Mutations in a minibinder against a Fusobacterium ascorbate-specific PTS system EIIA component

Target, the EIIA component: MLEKDIRSKVNIIDSIENWEKAIKLAAKPLLLDNSVTENYVRAMVNNVRKFGAYIVINDTIALAHSRPEDGVMRNCLSLLKINEGVVFDENLGDKVYLIFVLGAVSNRSHIDILLKLMEIIDNHDMVQRLIDATSIATLIEILQEVI

Starting binder: MDEEKKIKYFARPFSFLKVIFGDEEDSEFFKKIKEFLKSKGLDYEQYEDEFKKQKKKLLKKRDEVEEEKEEEEQ

In silico complex, binder last:
Amino acid sequence: MLEKDIRSKVNIIDSIENWEKAIKLAAKPLLLDNSVTENYVRAMVNNVRKFGAYIVINDTIALAHSRPEDGVMRNCLSLLKINEGVVFDENLGDKVYLIFVLGAVSNRSHIDILLKLMEIIDNHDMVQRLIDATSIATLIEILQEVI
Amino acid sequence: MDEEKKIKYFARPFSFLKVIFGDEEDSEFFKKIKEFLKSKGLDYEQYEDEFKKQKKKLLKKRDEVEEEKEEEEQ
């Protein structure tokens, strides 16, 4: 089960300079409450450097995560919505508007959380509602329909 | 919306997960994915082919990075 106080884990900004800063900002609430360590944030950034933009799930959503051993203290999830979007792969040019950061303490927890996120991503109407949302309260209401 | 595109997107996070966790046997991993795909009416064989393809690409990139680090430490 993901963190019950999701209100502090959902944020909206207008724009950001690049994907690396976006991942770091999306992870910041999880750093502040000690759900993940600084090493975990570094590991997620290094994964994108190493493997490319494979964390981009569809054209508009990225899912940043790494191994529990890299620094997950408890199961957690955060969402950063970027109104203007951010590019992860300059060759494709597609903008990511929704960045989820996932921390899971075990392989079983990873699979379970990923499958829940896939239910959201497969729901075209729900994704559009998330992208169109203008308040944190609205984002939380939509997420609570699934999580 | 395209089923081929859906399969590609669904394989992406799980192929990545397997690369960072290693190839340890995990029958629950594949059972849960199979059940999810069945609930969406998607073909598991097409998913498995795409998953293996994506995993192979990621492993190749991982091996290339490890080679570069070894050369720098000489």

All structures and binding effects described here, however plausible, are computed predictions rather than measurements.

Round 1. F29Y alters a residue in binder helix 2 that rests on target I111. Versus the parent, here the starting binder, the variant is predicted to bind equally well. Y29 keeps the I111 contact, suggesting that the ring matters more than the hydroxyl. The parent is retained.

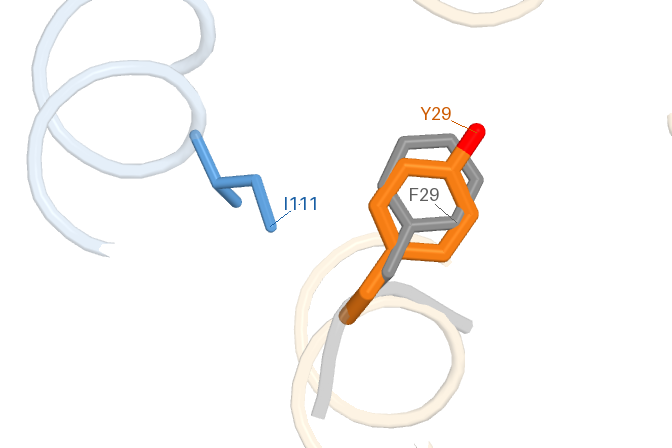
F29Y beside target I111, with the old side chain in gray, the new one in orange and target residues in blue. Only one of the repeated predictions is pictured each time, with dashes for its possible hydrogen bonds; the discussion ignores those that don't recur across predictions.

Round 2. L17E replaces a helix 1 leucine lying against target H110. The mutation is predicted to preserve affinity. E17 still touches H110 and now hydrogen-bonds to it, which may offset the cost of placing a charge in the interface. It is not adopted.

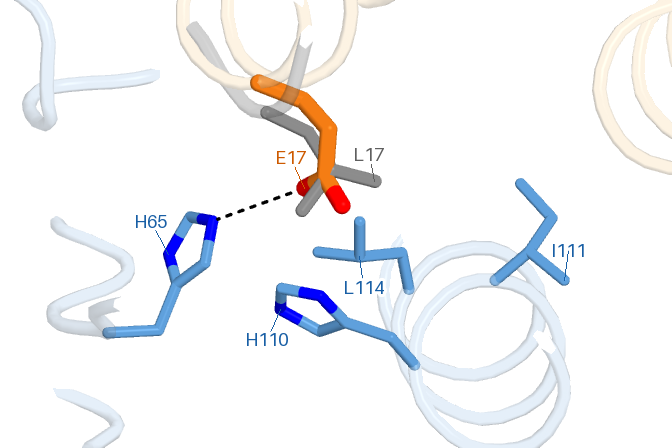
L17E with target H65, H110, I111 and L114.

Round 3. Y9N+L58G changes helices 1 and 3. Binder Y9 contacts target I57 and N58 and hydrogen-bonds to D59, while binder L58 meets target F51 and Y54. With both mutations, the computed verdict is severe impairment. No reliable bound arrangement emerges, so contacts cannot explain the loss or assign it to either mutation. Both are discarded.

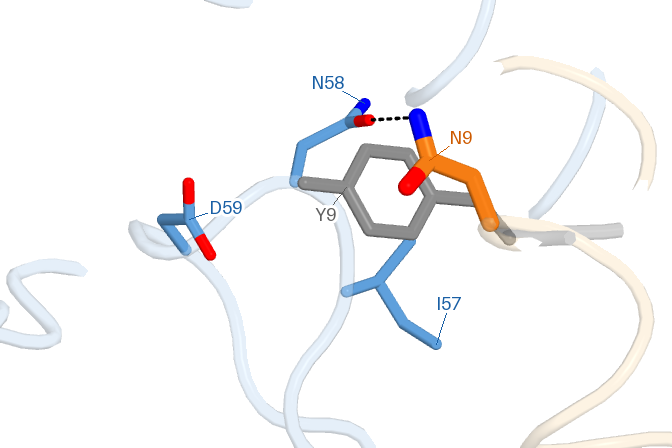
Y9N with target I57, N58 and D59.

Round 4. P13A+L58G pairs the same helix 3 mutation with replacement of a helix 1 proline that contacts target I57, L114 and M118. The variant is expected to be as good a binder as the parent. A13 only grazes target I57 and L114, and G58 scarcely reaches F51. Alanine suits a helix better than proline does, which might compensate for the reduced packing. The parent stays.

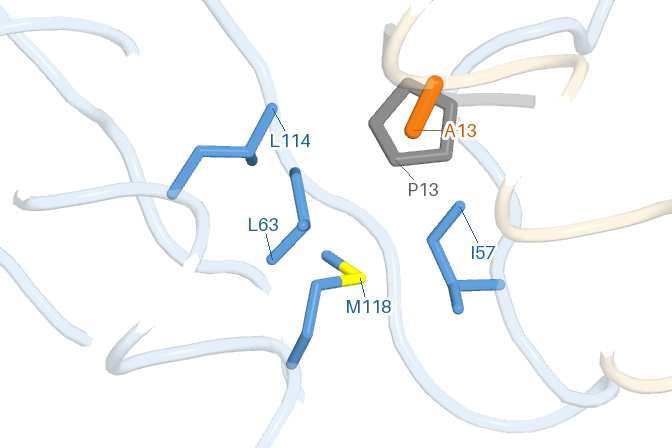
P13A with target I57, L63, L114 and M118.

Round 5. In R12I+K40R, the helix 1 arginine lies on target Y54 and hydrogen-bonds to the V56 backbone, and the helix 2 lysine forms salt bridges with target E119 and D122. The pair is predicted to reduce affinity sharply, and the complex cannot be modelled with confidence. Isoleucine lacks arginine's side-chain hydrogen-bond donors, whereas K40R conserves charge, but neither mutation is tested alone. Both are dropped.

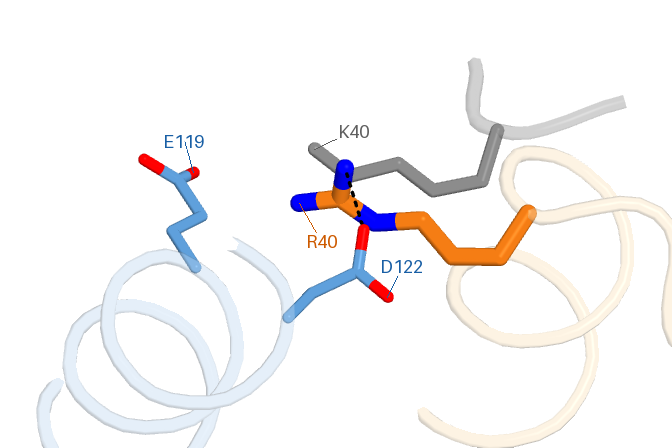
K40R with target E119 and D122.

Round 6. F21Q+V65F replaces a helix 1 phenylalanine touching target R67, P68, N107 and H110, and a helix 3 valine touching target K50. The predicted result is improved binding. Q21 hydrogen-bonds to H110, and F65 lies against K50. An amide may suit the largely polar surroundings of the first site, and a ring may better cover the lysine's aliphatic stem, though their contributions cannot be separated. This variant becomes the parent.

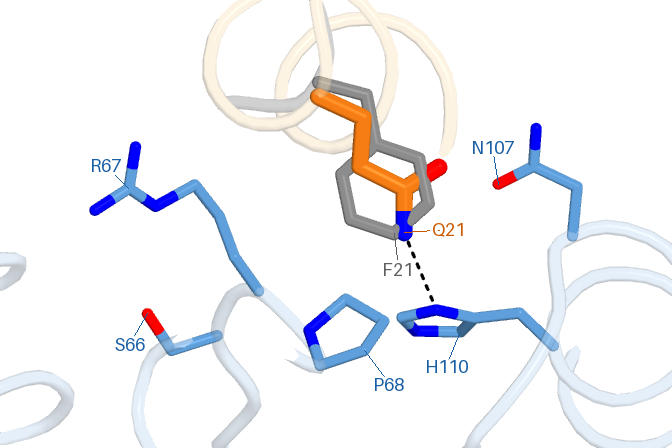
F21Q with target S66, R67, P68, N107 and H110.

Round 7. K40N+F65Y alters the binder lysine paired with target E119 and D122, and the new ring on target K50. The variant is modelled as a weaker binder than the parent. N40 forms neither salt bridge and hardly reaches D122, while Y65 contacts target R49 as well as K50. Lost charge pairing is a plausible cause, although the tyrosine may contribute. Neither is kept.

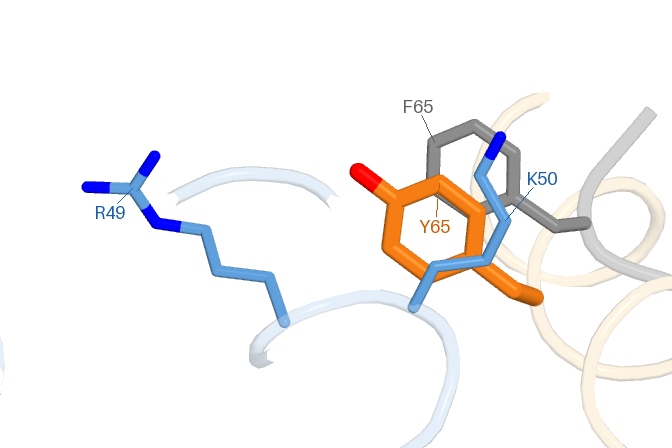
F65Y with target R49 and K50.

Round 8. F16L+L58Y changes two binder residues that touch target F51; F16, in helix 1, also reaches target N47, Y54 and H65. The mutations are predicted to reduce affinity. L16 retains only F51, while Y58 contacts F51 and Y54. The larger residue at 58 may fail to make up for the ring lost at 16, or may itself fit poorly. The parent is unchanged.

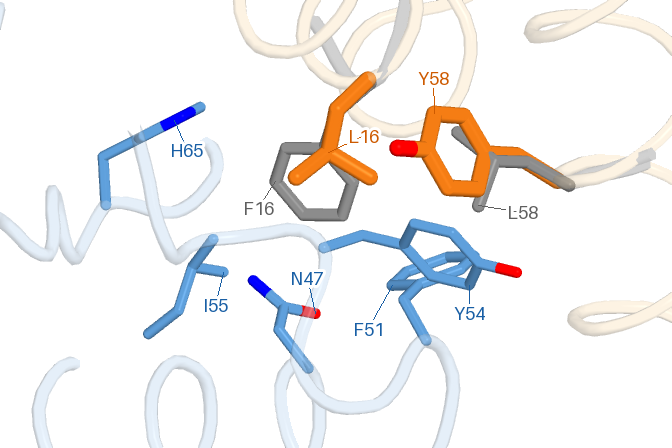
F16L+L58Y with target N47, F51, Y54, I55 and H65.

Round 9. I20V+F36L shrinks a helix 1 residue resting on target S66 and R67, and a helix 2 residue covering target L115, M118 and E119. With these mutations, the expected verdict is impairment. V20 keeps only S66 and L36 only L115, so reduced packing at either or both sites is the likely reason. The pair is rejected.

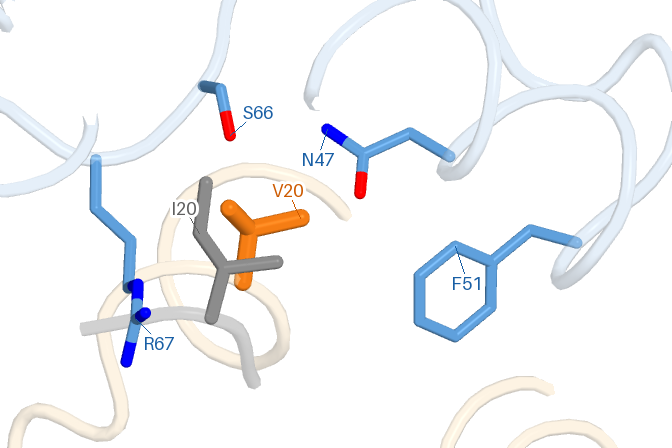
I20V with target N47, F51, S66 and R67.

Round 10. D26E lengthens a binder loop residue that just brushes target N107. Variant and parent are predicted to bind equally well. E26 makes no persistent target contact, consistent with a peripheral position that contributes little. The parent is retained.

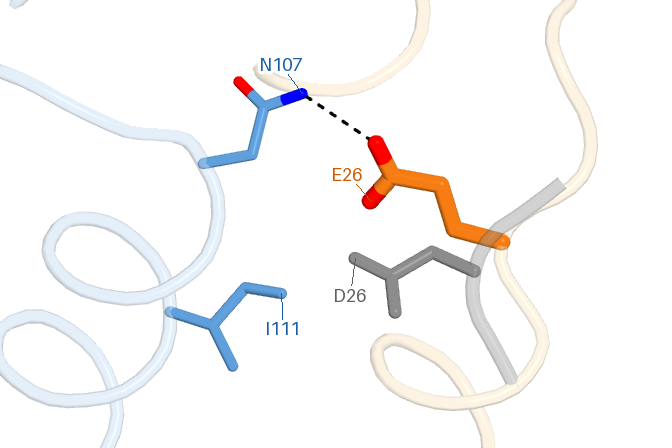
D26E with target N107 and I111.

Round 11. M1S replaces the binder's first residue, which is in marginal contact with target N58. It is predicted to preserve affinity. S1 has no stable partner. Binder K5 and Y9 also lose their polar links to target D59, suggesting that these are dispensable. The mutation is not carried forward.

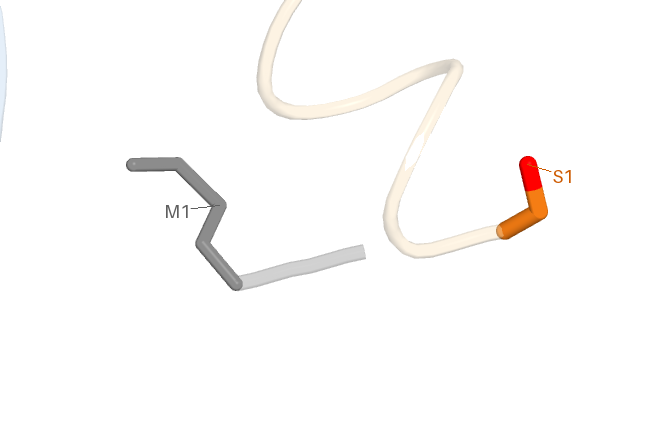
M1S, with the old binder superposed on the new pose and no target residue near enough to draw.

Round 12. I20W enlarges the helix 1 residue on target S66 and R67. The computed effect is impaired binding. W20 additionally reaches target P68 and H110, but binder R12, P13 and F14 lose packing against target Y54, I57 and M118, respectively. The bulky indole may displace the helix, trading distant contacts for local ones. Isoleucine stays.

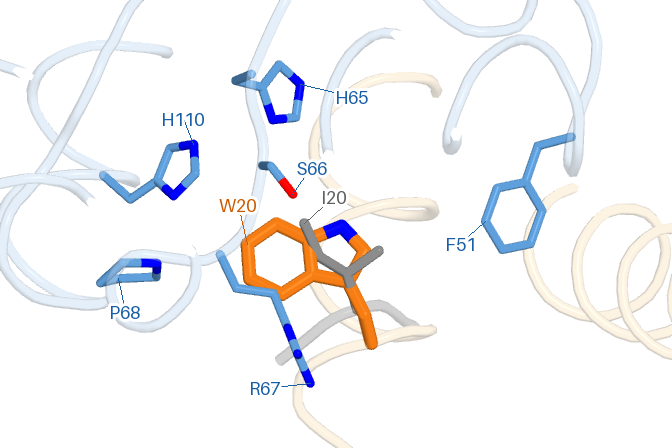
I20W with target F51, H65, S66, R67, P68 and H110.

Round 13. K6R changes a helix 1 lysine that forms a salt bridge with target D122. Versus the parent, the variant is expected to be the stronger binder. R6 keeps the same bridge, so the contacts alone do not explain the gain; the guanidinium group may engage the carboxylate with better geometry. K6R joins the parent.

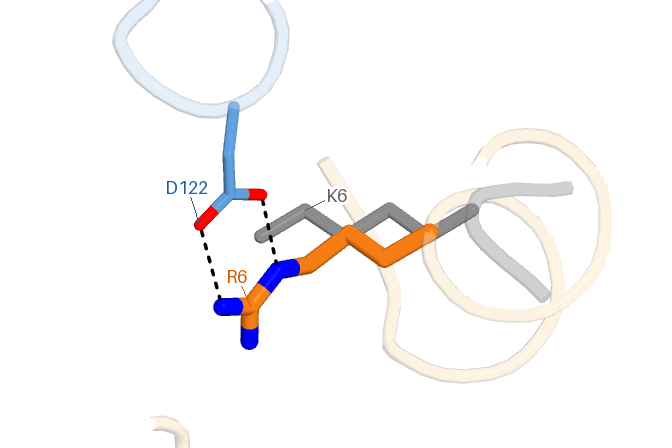
K6R with target D122.

Round 14. E25Y replaces a binder loop glutamate that has no lasting target contact. The mutation is predicted to leave affinity about the same. Y25 likewise finds no partner, which probably accounts for the lack of effect. The parent stands.

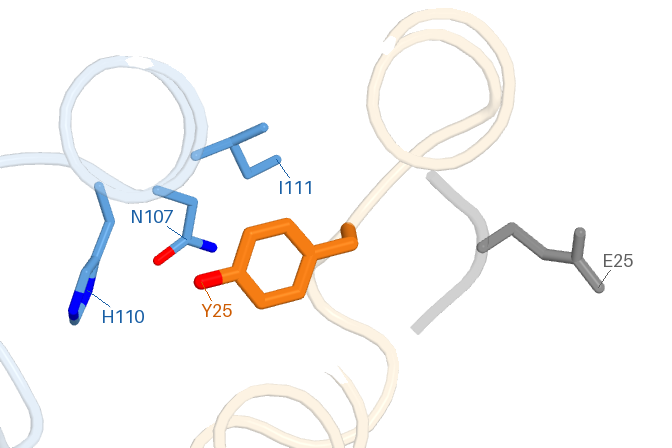
E25Y near target N107, H110 and I111, with the old binder superposed on the new pose.

Round 15. P13A+E25Y combines that loop mutation with replacement of the helix 1 proline, which now contacts target I57 and M118. The predicted verdict is improvement. A13 touches M118 and Y25 still has no steady contact, while binder F14 and L17 gain packing on target I111, and binder F16 on target I55. Since E25Y alone is neutral, P13A is the likelier cause, perhaps by letting a more regular helix settle onto the target. In round 4, L58G may have masked such a benefit. Both mutations are carried forward.

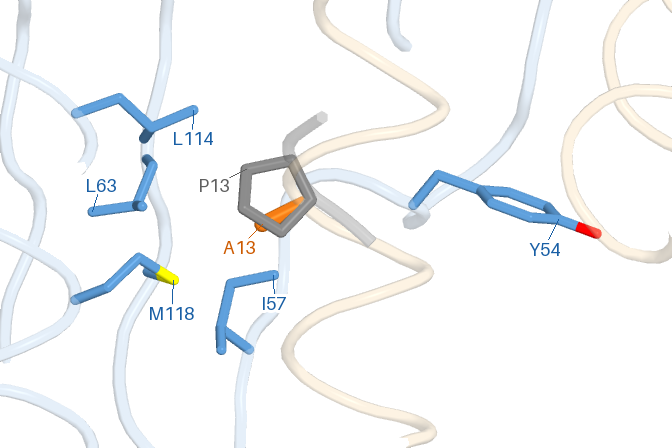
P13A with target Y54, I57, L63, L114 and M118.

Round 16. Y9N, now alone, replaces the helix 1 tyrosine resting on target I57 and N58. The variant is predicted to be a stronger binder than the parent. N9 keeps both contacts and hydrogen-bonds to the side chain and backbone of N58, while binder R12 gains hydrogen bonds to the backbone of target A53 and Y54. A compact amide seems to suit this target loop. The contrast with round 3 may reflect the presence of binder L58 or the mutations acquired since. Y9N is adopted.

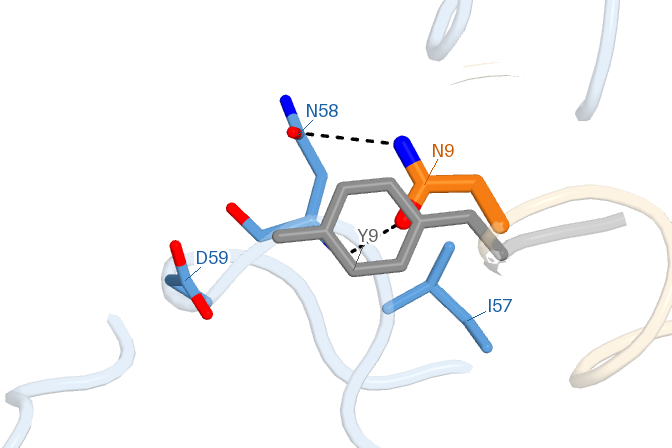
Y9N with target I57, N58 and D59.

Round 17. F16K replaces the helix 1 ring that contacts target N47, F51, Y54, I55 and H65. It is predicted to reduce affinity. K16 hydrogen-bonds to the backbone of target L63 but keeps only Y54 and I55 of the former partners, and binder N9 loses its hydrogen bonds to target N58. As with leucine in round 8, the side chain probably cannot cover this aromatic-rich site as phenylalanine does. F16 is retained.

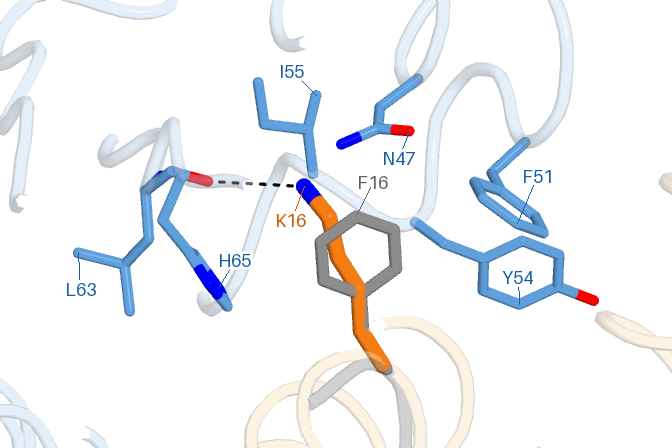
F16K with target N47, F51, Y54, I55, L63 and H65.

The best design is the round 16 variant, K6R+Y9N+P13A+F21Q+E25Y+V65F. It has a confidently modelled interface and is predicted to bind far better than the starting binder.

Final binder: MDEEKRIKNFARAFSFLKVIQGDEYDSEFFKKIKEFLKSKGLDYEQYEDEFKKQKKKLLKKRDEFEEEKEEEEQ

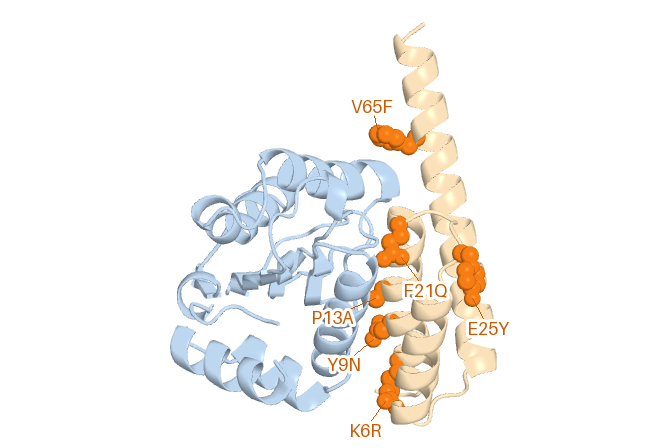
The final complex, with the target in pale blue, the binder in pale orange and side chains that differ from the start as orange spheres.

Against this target, the predictions favor an interface carried mainly by binder helix 1. It needs an aromatic ring at 16 against target F51, Y54 and H65, a medium-sized hydrophobe at 20 beside target S66, and probably alanine rather than proline at 13. Binder F14 and F36 cover the hydrophobic patch around target L115 and M118, with F14 and F29 on target I111. From helix 3, L58 and F65 meet target F51 and K50, although the evidence for positions 36, 58 and 65 comes only from paired mutations.

Around this core, the predictions favor arginine at binder position 6 for target D122 and asparagine at 9 for target N58. They also support, less directly, keeping R12 against the backbone of the target's A53–V56 stretch, a positive charge at 40 near target E119, and glutamine at 21. The mutations tried at binder positions 1, 17, 25, 26 and 29 make little predicted difference by themselves. The changes to avoid are loss of the ring at 16, excess bulk at 20, and shrinking 20 and 36 together.